A protein surface built from strands and loops, and studded with lysines and glutamates, poses an awkward chemical problem. Its polar groups are comfortable in water, so a binder must repay each one it covers with a hydrogen bond or an opposite charge, while finding enough nonpolar surface to pack against. Here that surface belongs to the archaeal large ribosomal subunit protein eL33, and the binder is an antibody Fv.

Target sequence: MSEVKVIKGMAGTIMNYRRSRHTQHTRHILIKFDGYNNDKEAAKLIGREVVWETKSGKLLRGKIVATHGRKGVVRAIFNKGLPGEALGTKLKIWK

Starting Fv: VH: QVQLVQSGAEVKKPGASVKVSCKASGYTSTNHAIHWVRQAPGQGLEWIGYIKGVTGQTYYNQKFKNRVTMTRDTSTSTAYMELSRLRSEDTAVYYCARYIHSSGSGDTLEVIWGQGTTLTVSS VL: DIQMTQSPSSLSASVGDRVTITCKASQSIINEGDNQLNWYQQKPGKAPKLLIYAASKLASGVPSRFSGSGSGTDFTLTISPVQAEDFATYYCQQLYPDPSTFGAGTKLELK

Predicted complex (target, then binder):
Amino acid sequence: MSEVKVIKGMAGTIMNYRRSRHTQHTRHILIKFDGYNNDKEAAKLIGREVVWETKSGKLLRGKIVATHGRKGVVRAIFNKGLPGEALGTKLKIWK
Amino acid sequence: QVQLVQSGAEVKKPGASVKVSCKASGYTSTNHAIHWVRQAPGQGLEWIGYIKGVTGQTYYNQKFKNRVTMTRDTSTSTAYMELSRLRSEDTAVYYCARYIHSSGSGDTLEVIWGQGTTLTVSS
Amino acid sequence: DIQMTQSPSSLSASVGDRVTITCKASQSIINEGDNQLNWYQQKPGKAPKLLIYAASKLASGVPSRFSGSGSGTDFTLTISPVQAEDFATYYCQQLYPDPSTFGAGTKLELK
Repeated sequence: MSEVKVIKGMAGTIMNYRRSRHTQHTRHILIKFDGYNNDKEAAKLIGREVVWETKSGKLLRGKIVATHGRKGVVRAIFNKGLPGEALGTKLKIWK
Repeated sequence: QVQLVQSGAEVKKPGASVKVSCKASGYTSTNHAIHWVRQAPGQGLEWIGYIKGVTGQTYYNQKFKNRVTMTRDTSTSTAYMELSRLRSEDTAVYYCARYIHSSGSGDTLEVIWGQGTTLTVSS
Repeated sequence: DIQMTQSPSSLSASVGDRVTITCKASQSIINEGDNQLNWYQQKPGKAPKLLIYAASKLASGVPSRFSGSGSGTDFTLTISPVQAEDFATYYCQQLYPDPSTFGAGTKLELK
């Protein structure tokens, strides 16, 4: 497959926060989506809205703004910082 | 207006399994987190875990790890909790609780509880 | 795990009294600026009922005689004035971090 289809509801895994914790860096989230294994493929995700759900069902929204590295990881910026328990959990493409 | 209706009382022997259902009825959206909580006779509340509404991702209290499984069927608005390898200490009332966030004015929270399911584990 | 220390374990009051119940978390339960603390009322044979969320916000349909305060680790539920229907057991619950934990409960009894 030369291209991976981006669809609403596609799940990604929160890999890490952007380093440094001197401000609201928990809003800057590194995400890996299956099938996006290089930066050229990952760049197709830029602009997509993502949603992360809290344990109580509150939806936190973010936008994919950049690729990160060469192995398909992307960075999203959320409206609010995510809790530390978000690490390793899943989120979804919302639009 | 939303109600959670749980399955009926269960009597089980040690080593068995139980599966409790929690069905949302009335006017409702199907994508809300469900928490499970139990209360042993004469005791306080003990949290078991949750299942997220959007992803279906679960988190279990380590006390119950490898004995509890939470699932949901979004088409029937029903959540399930299965507890295996039952012990007499699992005798309790089991509750489901639905967390509902309103997007209207301000961040409002409702927590809707099922009526409870009594489990008795005895030999 | 976060321990939630609730006190007193029981108390007696008359209708019209002011009652305070405290709940102390073993570490801060603030998540992104919000205190992750709920208060519940439970009557015998019934499911719990949410009274207060986010430490101080009144749940829908709950009378304003119930109020919550505190931040970080120290939280208070106040009932003023106590009414006949308020005799019940009260629980605090923290929702951050996992696993969620409850206080042991406070039984409010008619004097």

Binder residues carry the prefix H: for the heavy chain or L: for the light chain, and target residues have no prefix. Numbering runs sequentially along each chain and follows no antibody convention. Every structure and every effect on binding is computed, not measured, and rests on a structure prediction model's assessment of the interface.

In the starting model, CDR-H2 lies against E53, T89, K90 and K92, CDR-H3 meets S56 and K58, and residues from both chains contact K55. Each mutant is made from the best design so far, called the incumbent, and is compared with it.

## Mutant 1: H:Y99R

H:Y99 in CDR-H3 rests against S56, and the edit replaces its aromatic ring with the flexible, cationic side chain of arginine. The mutant is predicted to bind worse, so tyrosine stays. No reliable pose emerges, but arginine plausibly packs less well here and brings a positive charge toward a loop flanked by lysines.

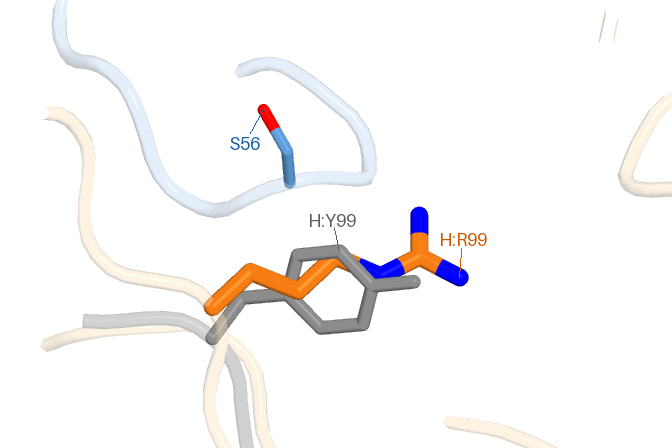
H:Y99R beside S56, with the old side chain in gray, the new one in orange and the target in blue. Here and below, any dashes link polar atoms that lie close in one sampled model; the text goes by what most predictions agree on, which may be fewer bonds.

## Mutant 2: L:N31I

In CDR-L1, L:N31 only grazes P83. Exchanging its polar amide for the branched hydrocarbon of isoleucine is predicted to be harmful, and the starting design remains the incumbent. The mutant's placement is too uncertain to show new contacts. A bulky, nonpolar group may simply fit poorly at this margin of the site.

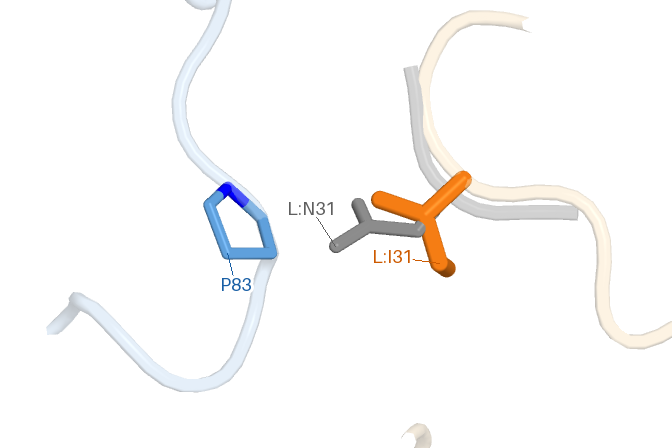
The L:N31I edit, shown with target residue P83.

## Mutant 3: H:V54L

H:V54 in CDR-H2 packs against E53 and K92 and hydrogen-bonds to both through its backbone. Leucine lengthens the side chain by one carbon. This mutant is predicted to bind more tightly and becomes the incumbent. Its partners are unchanged, so the contacts alone do not explain the gain. Leucine may cover the aliphatic portions of the two charged side chains more fully.

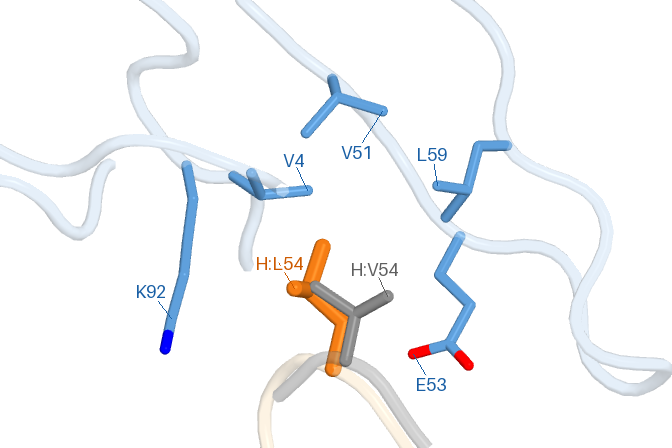
H:V54L among target residues V4, V51, E53, L59 and K92.

## Mutant 4: H:L54D

The leucine that lies on E53 and K92 now becomes aspartate, similar in branching but negatively charged. The edit is expected to reduce affinity sharply, and leucine is retained. There is no trustworthy pose to inspect. Although aspartate could in principle pair with K92, the loss of nonpolar surface and repulsion from E53 probably count for more.

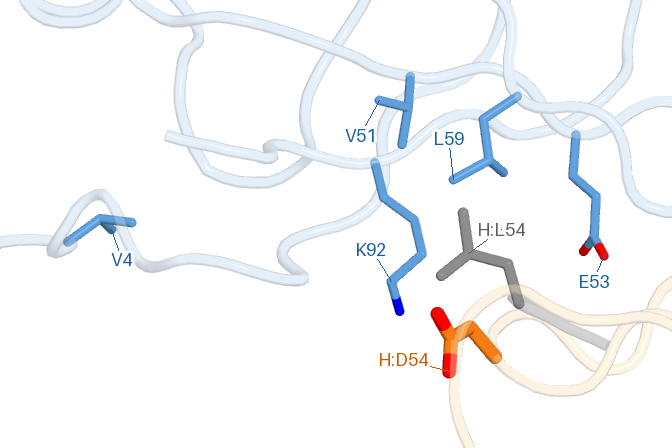
H:L54D with V4, V51, E53, L59 and K92 of the target.

## Mutant 5: H:G106A

H:G106 in CDR-H3 has no persistent contact with the target, and alanine adds a methyl group to it. The edit is predicted to be harmless but offers no clear gain, so it is not carried forward. Alanine likewise finds no lasting partner, which suggests that the loop accommodates the methyl without involving it in the interface.

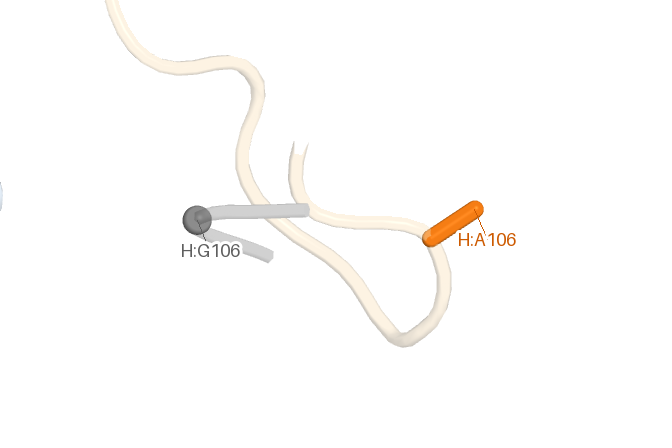
H:G106A, with the old binder laid onto the new pose and no target residue near enough to draw.

## Mutant 6: H:Y50Q

H:Y50 in CDR-H2 packs against K55. Glutamine keeps a capacity for hydrogen bonding but gives up the ring. The mutant is predicted to bind far more weakly and is set aside. It cannot be placed with confidence, though a reasonable inference is that a flexible amide cannot support the lysine as the broad, rigid phenol does.

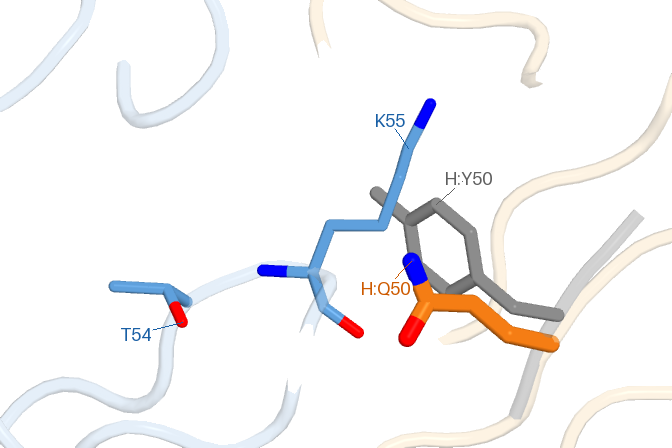
H:Y50Q next to target residues T54 and K55.

## Mutant 7: H:A33P

H:A33 in CDR-H1 touches S56. The edit introduces proline, whose ring adds a compact nonpolar surface and restricts the backbone. It is predicted to strengthen binding greatly, and it joins H:V54L in the incumbent.

H:P33 packs against E53 and G57, and contacts change elsewhere too. H:L54 reaches V51 and L:E32 moves from G81 to L60, while H:K52 stops packing on E53 and H:H101 loses a hydrogen bond to S56. Proline may both stiffen its own loop and seat the Fv more snugly on the target.

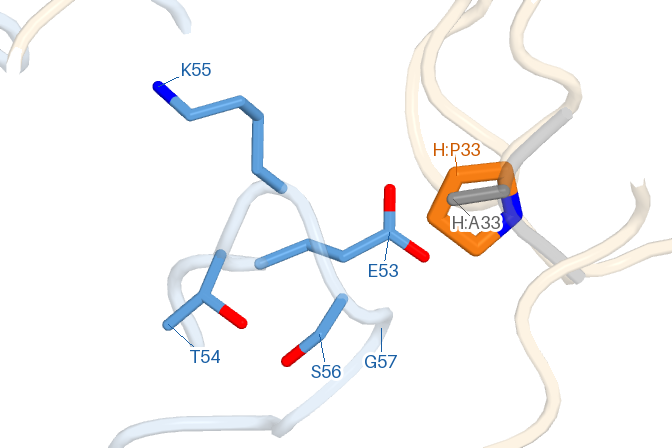
H:A33P against the target segment from E53 to G57.

## Mutant 8: H:P33Q

Glutamine replaces the proline that sits against E53 and G57. Binding is predicted to be much worse, so the incumbent keeps proline. With no dependable pose, the reason must be inferred: alanine and proline are both compact, whereas glutamine puts a long polar chain into what may be a confined space and also releases the backbone restraint.

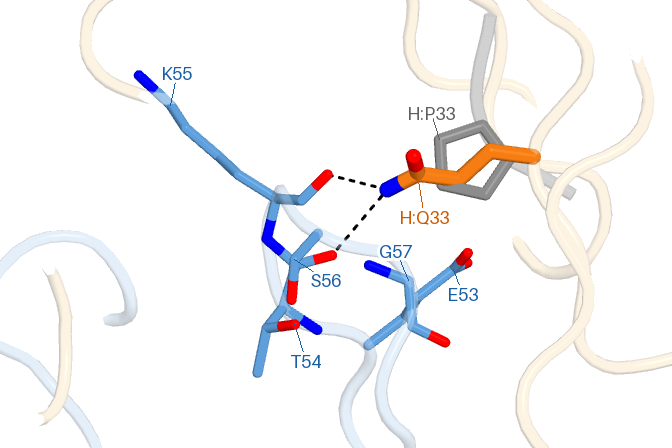
H:P33Q with target residues E53, T54, K55, S56 and G57.

## Mutant 9: L:N31S

In the incumbent, L:N31 now packs against P83. Shortening it to serine is predicted to be helpful, and this mutant becomes the incumbent. L:S31 only brushes P83, so added contact at this position does not account for the improvement. Taken with the isoleucine result, it suggests that a small polar group is easier to accommodate here.

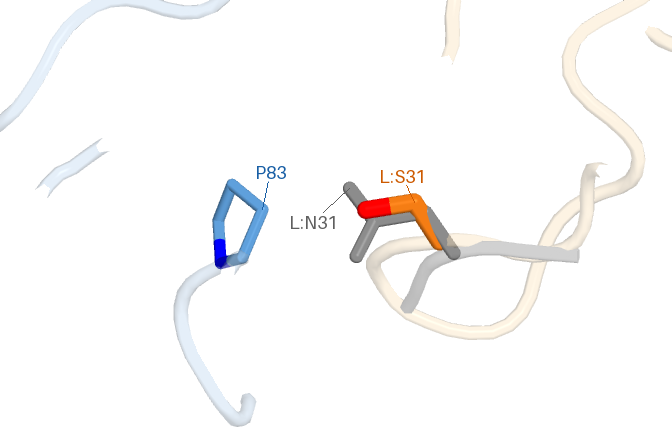
L:N31S alongside P83 of the target.

## Mutant 10: H:Q57E

H:Q57 in CDR-H2 lies along T89 and K90 and hydrogen-bonds to the K90 backbone. Glutamate has nearly the same shape but carries a negative charge. The mutant is predicted to bind about equally well, and glutamine stays. H:E57 preserves those contacts, and L:E32 picks up P83. No salt bridge to K90 appears, which may be why the charge brings no benefit.

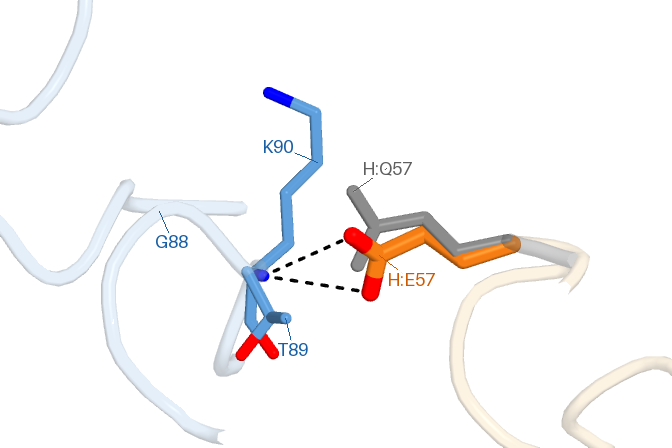
H:Q57E beside target residues G88, T89 and K90.

## Mutant 11: H:G53R

H:G53 in CDR-H2 uses its backbone to hydrogen-bond to E53. Arginine places a long cationic side chain near that acid. The edit is predicted to weaken binding and is dropped.

H:R53 hardly contacts E53, and the backbone hydrogen bond is gone. H:P33 gains contact with K55 and L:E32 trades L60 for P83, but L:D34 loses its salt bridge to K58 and L:D98 no longer packs on E85. Glycine probably permits a close backbone approach that arginine obstructs.

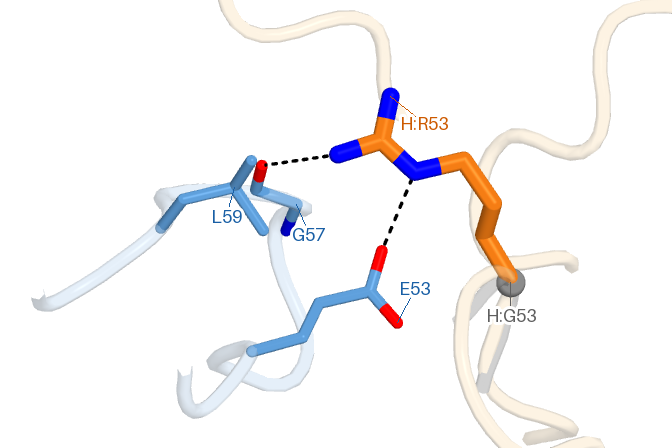
H:G53R with target residues E53, G57 and L59.

## Mutant 12: H:Y50R

The tyrosine that packs against K55 is changed to arginine, which offers a planar group with a positive charge. A large drop in affinity is expected, and the incumbent stands. The calculation settles on no convincing pose. As with glutamine, the phenol is lost, and a cation beside the lysine probably adds repulsion.

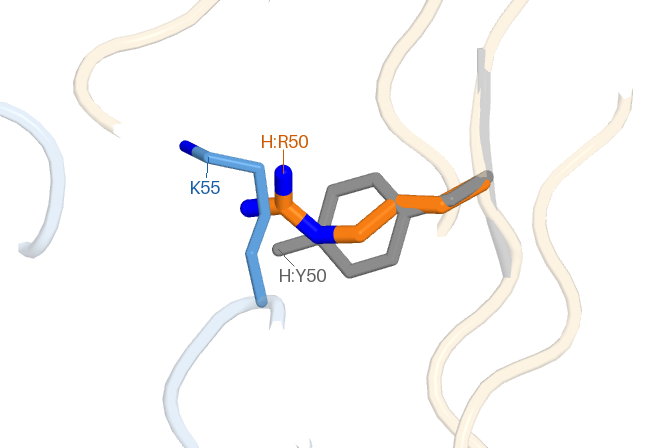
H:Y50R near K55, with the mutant laid onto the earlier design's pose.

## Mutant 13: L:D98F

L:D98 in CDR-L3 forms a salt bridge with K55. It also packs against E85 and makes a backbone hydrogen bond to it, which brings two negative charges close together. Phenylalanine removes both the attraction and the repulsion. This mutant is predicted to bind far worse, so aspartate is kept.

The pose shifts, leaving L:F98 on S56. H:K52 and H:L54 find new contacts, but H:H35 lets go of K55 and H:P33 of E53. The salt bridge seems to help position the whole Fv, a role worth more than relief from the nearby acid.

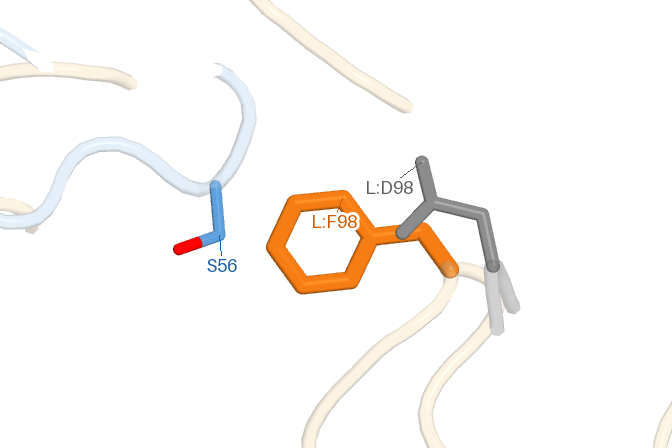
L:D98F and target residue S56, with the old binder laid onto the new pose.

## Mutant 14: L:D98K

Lysine reverses the charge of the same aspartate, the partner of K55 and neighbor of E85. The edit is predicted to be very harmful and is not adopted. No reliable structure shows whether the new lysine could pair with E85. Both substitutions at this position remove the countercharge for K55, which is the likeliest common cause.

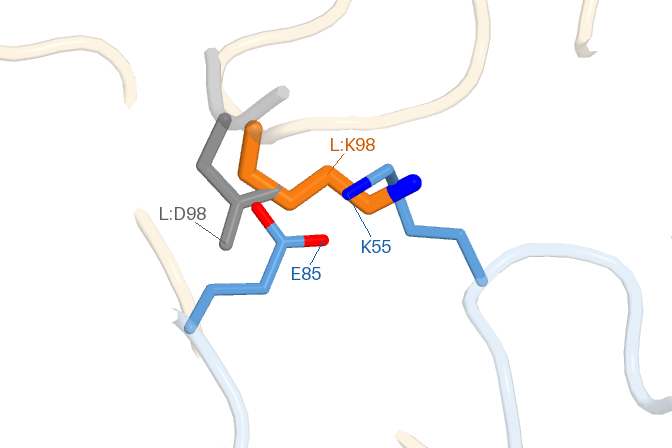
L:D98K with K55 and E85, the mutant laid onto the earlier design's pose.

## Mutant 15: H:Y50F

This edit keeps the ring of H:Y50, the residue lying against K55, and removes only its hydroxyl. The mutant is predicted to bind much more weakly, and tyrosine again stays.

The Fv changes position, and H:F50 packs on S56. H:N31 reaches W94 and H:K52 gains contacts with E53 and T54, while H:H35 loses K55 and H:P33 loses E53. Aromatic character alone appears insufficient. The hydroxyl may help organize the groups around K55, although the modelled target contacts show no hydrogen bond for it.

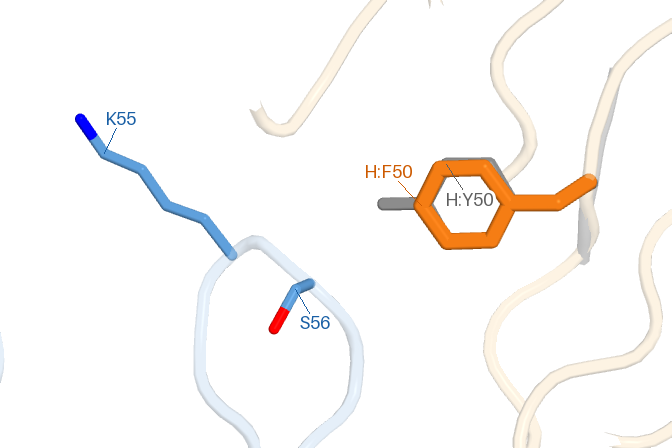
H:Y50F with K55 and S56, the old binder laid onto the new pose.

## Mutant 16: L:P97A

L:P97 in CDR-L3 makes only glancing contact with K55 and E85. Replacing it with alanine is expected to reduce affinity, so proline remains. Alanine touches the same residues just as lightly, but L:L95 loses its backbone hydrogen bond to K55 and L:Y96 its packing on P83. At T89, H:Y59 takes over from H:Q57. The proline probably acts by holding its neighbors in place.

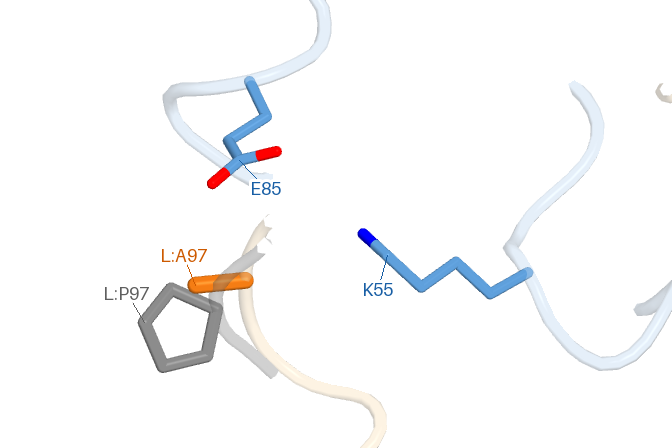
L:P97A near target residues K55 and E85.

## Mutant 17: L:E32T

L:E32 in CDR-L1 packs against the target's L60, and threonine makes it shorter and neutral. Binding is predicted to be essentially unchanged, and the incumbent keeps glutamate. L:T32 also rests on L60, suggesting that this contact needs some side-chain carbon but no charge.

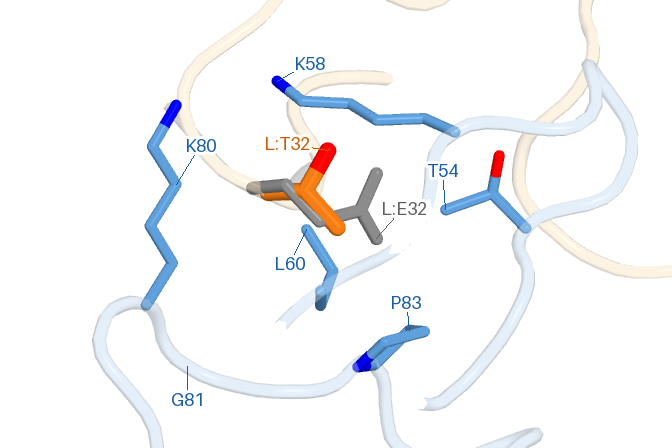
L:E32T among target residues T54, K58, L60, K80, G81 and P83.

## Mutant 18: L:S31R

The serine that lightly touches P83 is enlarged to arginine. The mutant is predicted to bind worse, and serine is retained.

L:R31 packs on P83 and forms a salt bridge with E85. In addition, L:E32 gains contact with P83 and L:Y96 with K55. However, L:D98 loses its backbone hydrogen bond and packing with E85. Arginine may compete with CDR-L3 for that residue, and an exposed salt bridge often repays little of the cost of immobilizing a long side chain.

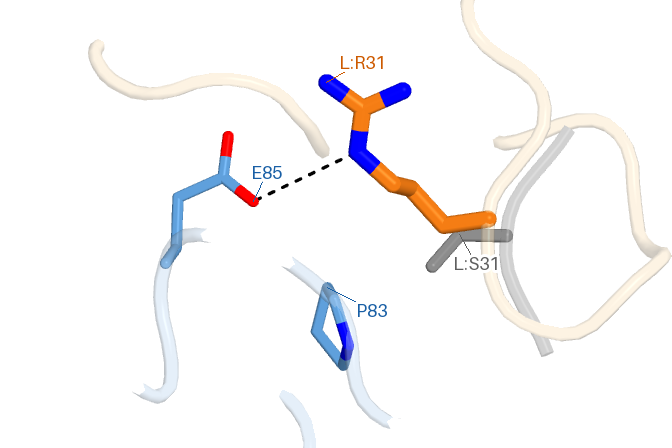
L:S31R with P83 and E85 of the target.

## What the target asks of a binder

The best design overall carries H:A33P, H:V54L and L:N31S. It is predicted to bind far better than the starting Fv, and its interface is modelled with confidence.

Final Fv: VH: QVQLVQSGAEVKKPGASVKVSCKASGYTSTNHPIHWVRQAPGQGLEWIGYIKGLTGQTYYNQKFKNRVTMTRDTSTSTAYMELSRLRSEDTAVYYCARYIHSSGSGDTLEVIWGQGTTLTVSS VL: DIQMTQSPSSLSASVGDRVTITCKASQSIISEGDNQLNWYQQKPGKAPKLLIYAASKLASGVPSRFSGSGSGTDFTLTISPVQAEDFATYYCQQLYPDPSTFGAGTKLELK

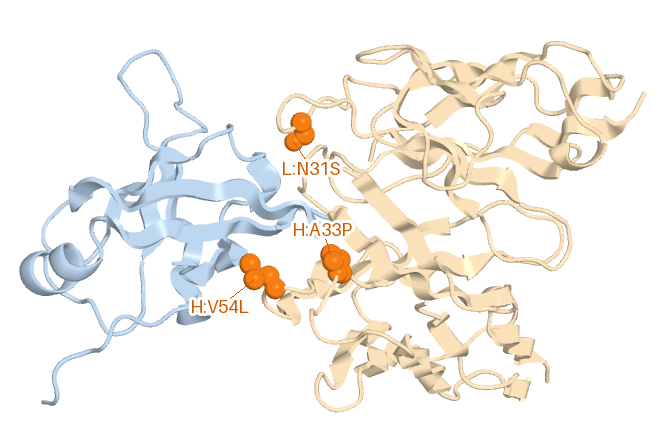
The final complex, with the target in pale blue, the binder in pale orange and the side chains changed by H:A33P, H:V54L and L:N31S as orange spheres.

The predictions favor a binder that surrounds K55. L:D98 supplies its countercharge, H:H35 hydrogen-bonds to its backbone, the backbone of L:L95 adds a further hydrogen bond, and H:Y50 packs against it, apparently needing both ring and hydroxyl. Farther along the same segment, tyrosine is preferred to arginine at H:99 beside S56, while H:D107 and L:D34 pair with K58, although neither acid is tested by an edit.

Around this center, they favor close fit and a well-shaped backbone: proline at H:33 and L:97, glycine at H:53, and leucine at H:54 to cover V51, E53 and K92. A small polar serine suits L:31. There is more latitude at H:57, L:32 and H:106, each of which tolerates the one substitution examined.

The changes to avoid are those that disturb the partners of K55, put an acid at H:54, or place long or bulky side chains at H:33, H:53 or L:31. Despite the target's many charges, no edit that introduces a charge is predicted to help. The modelled gains come from modest adjustments of size and rigidity that leave the existing salt bridges intact.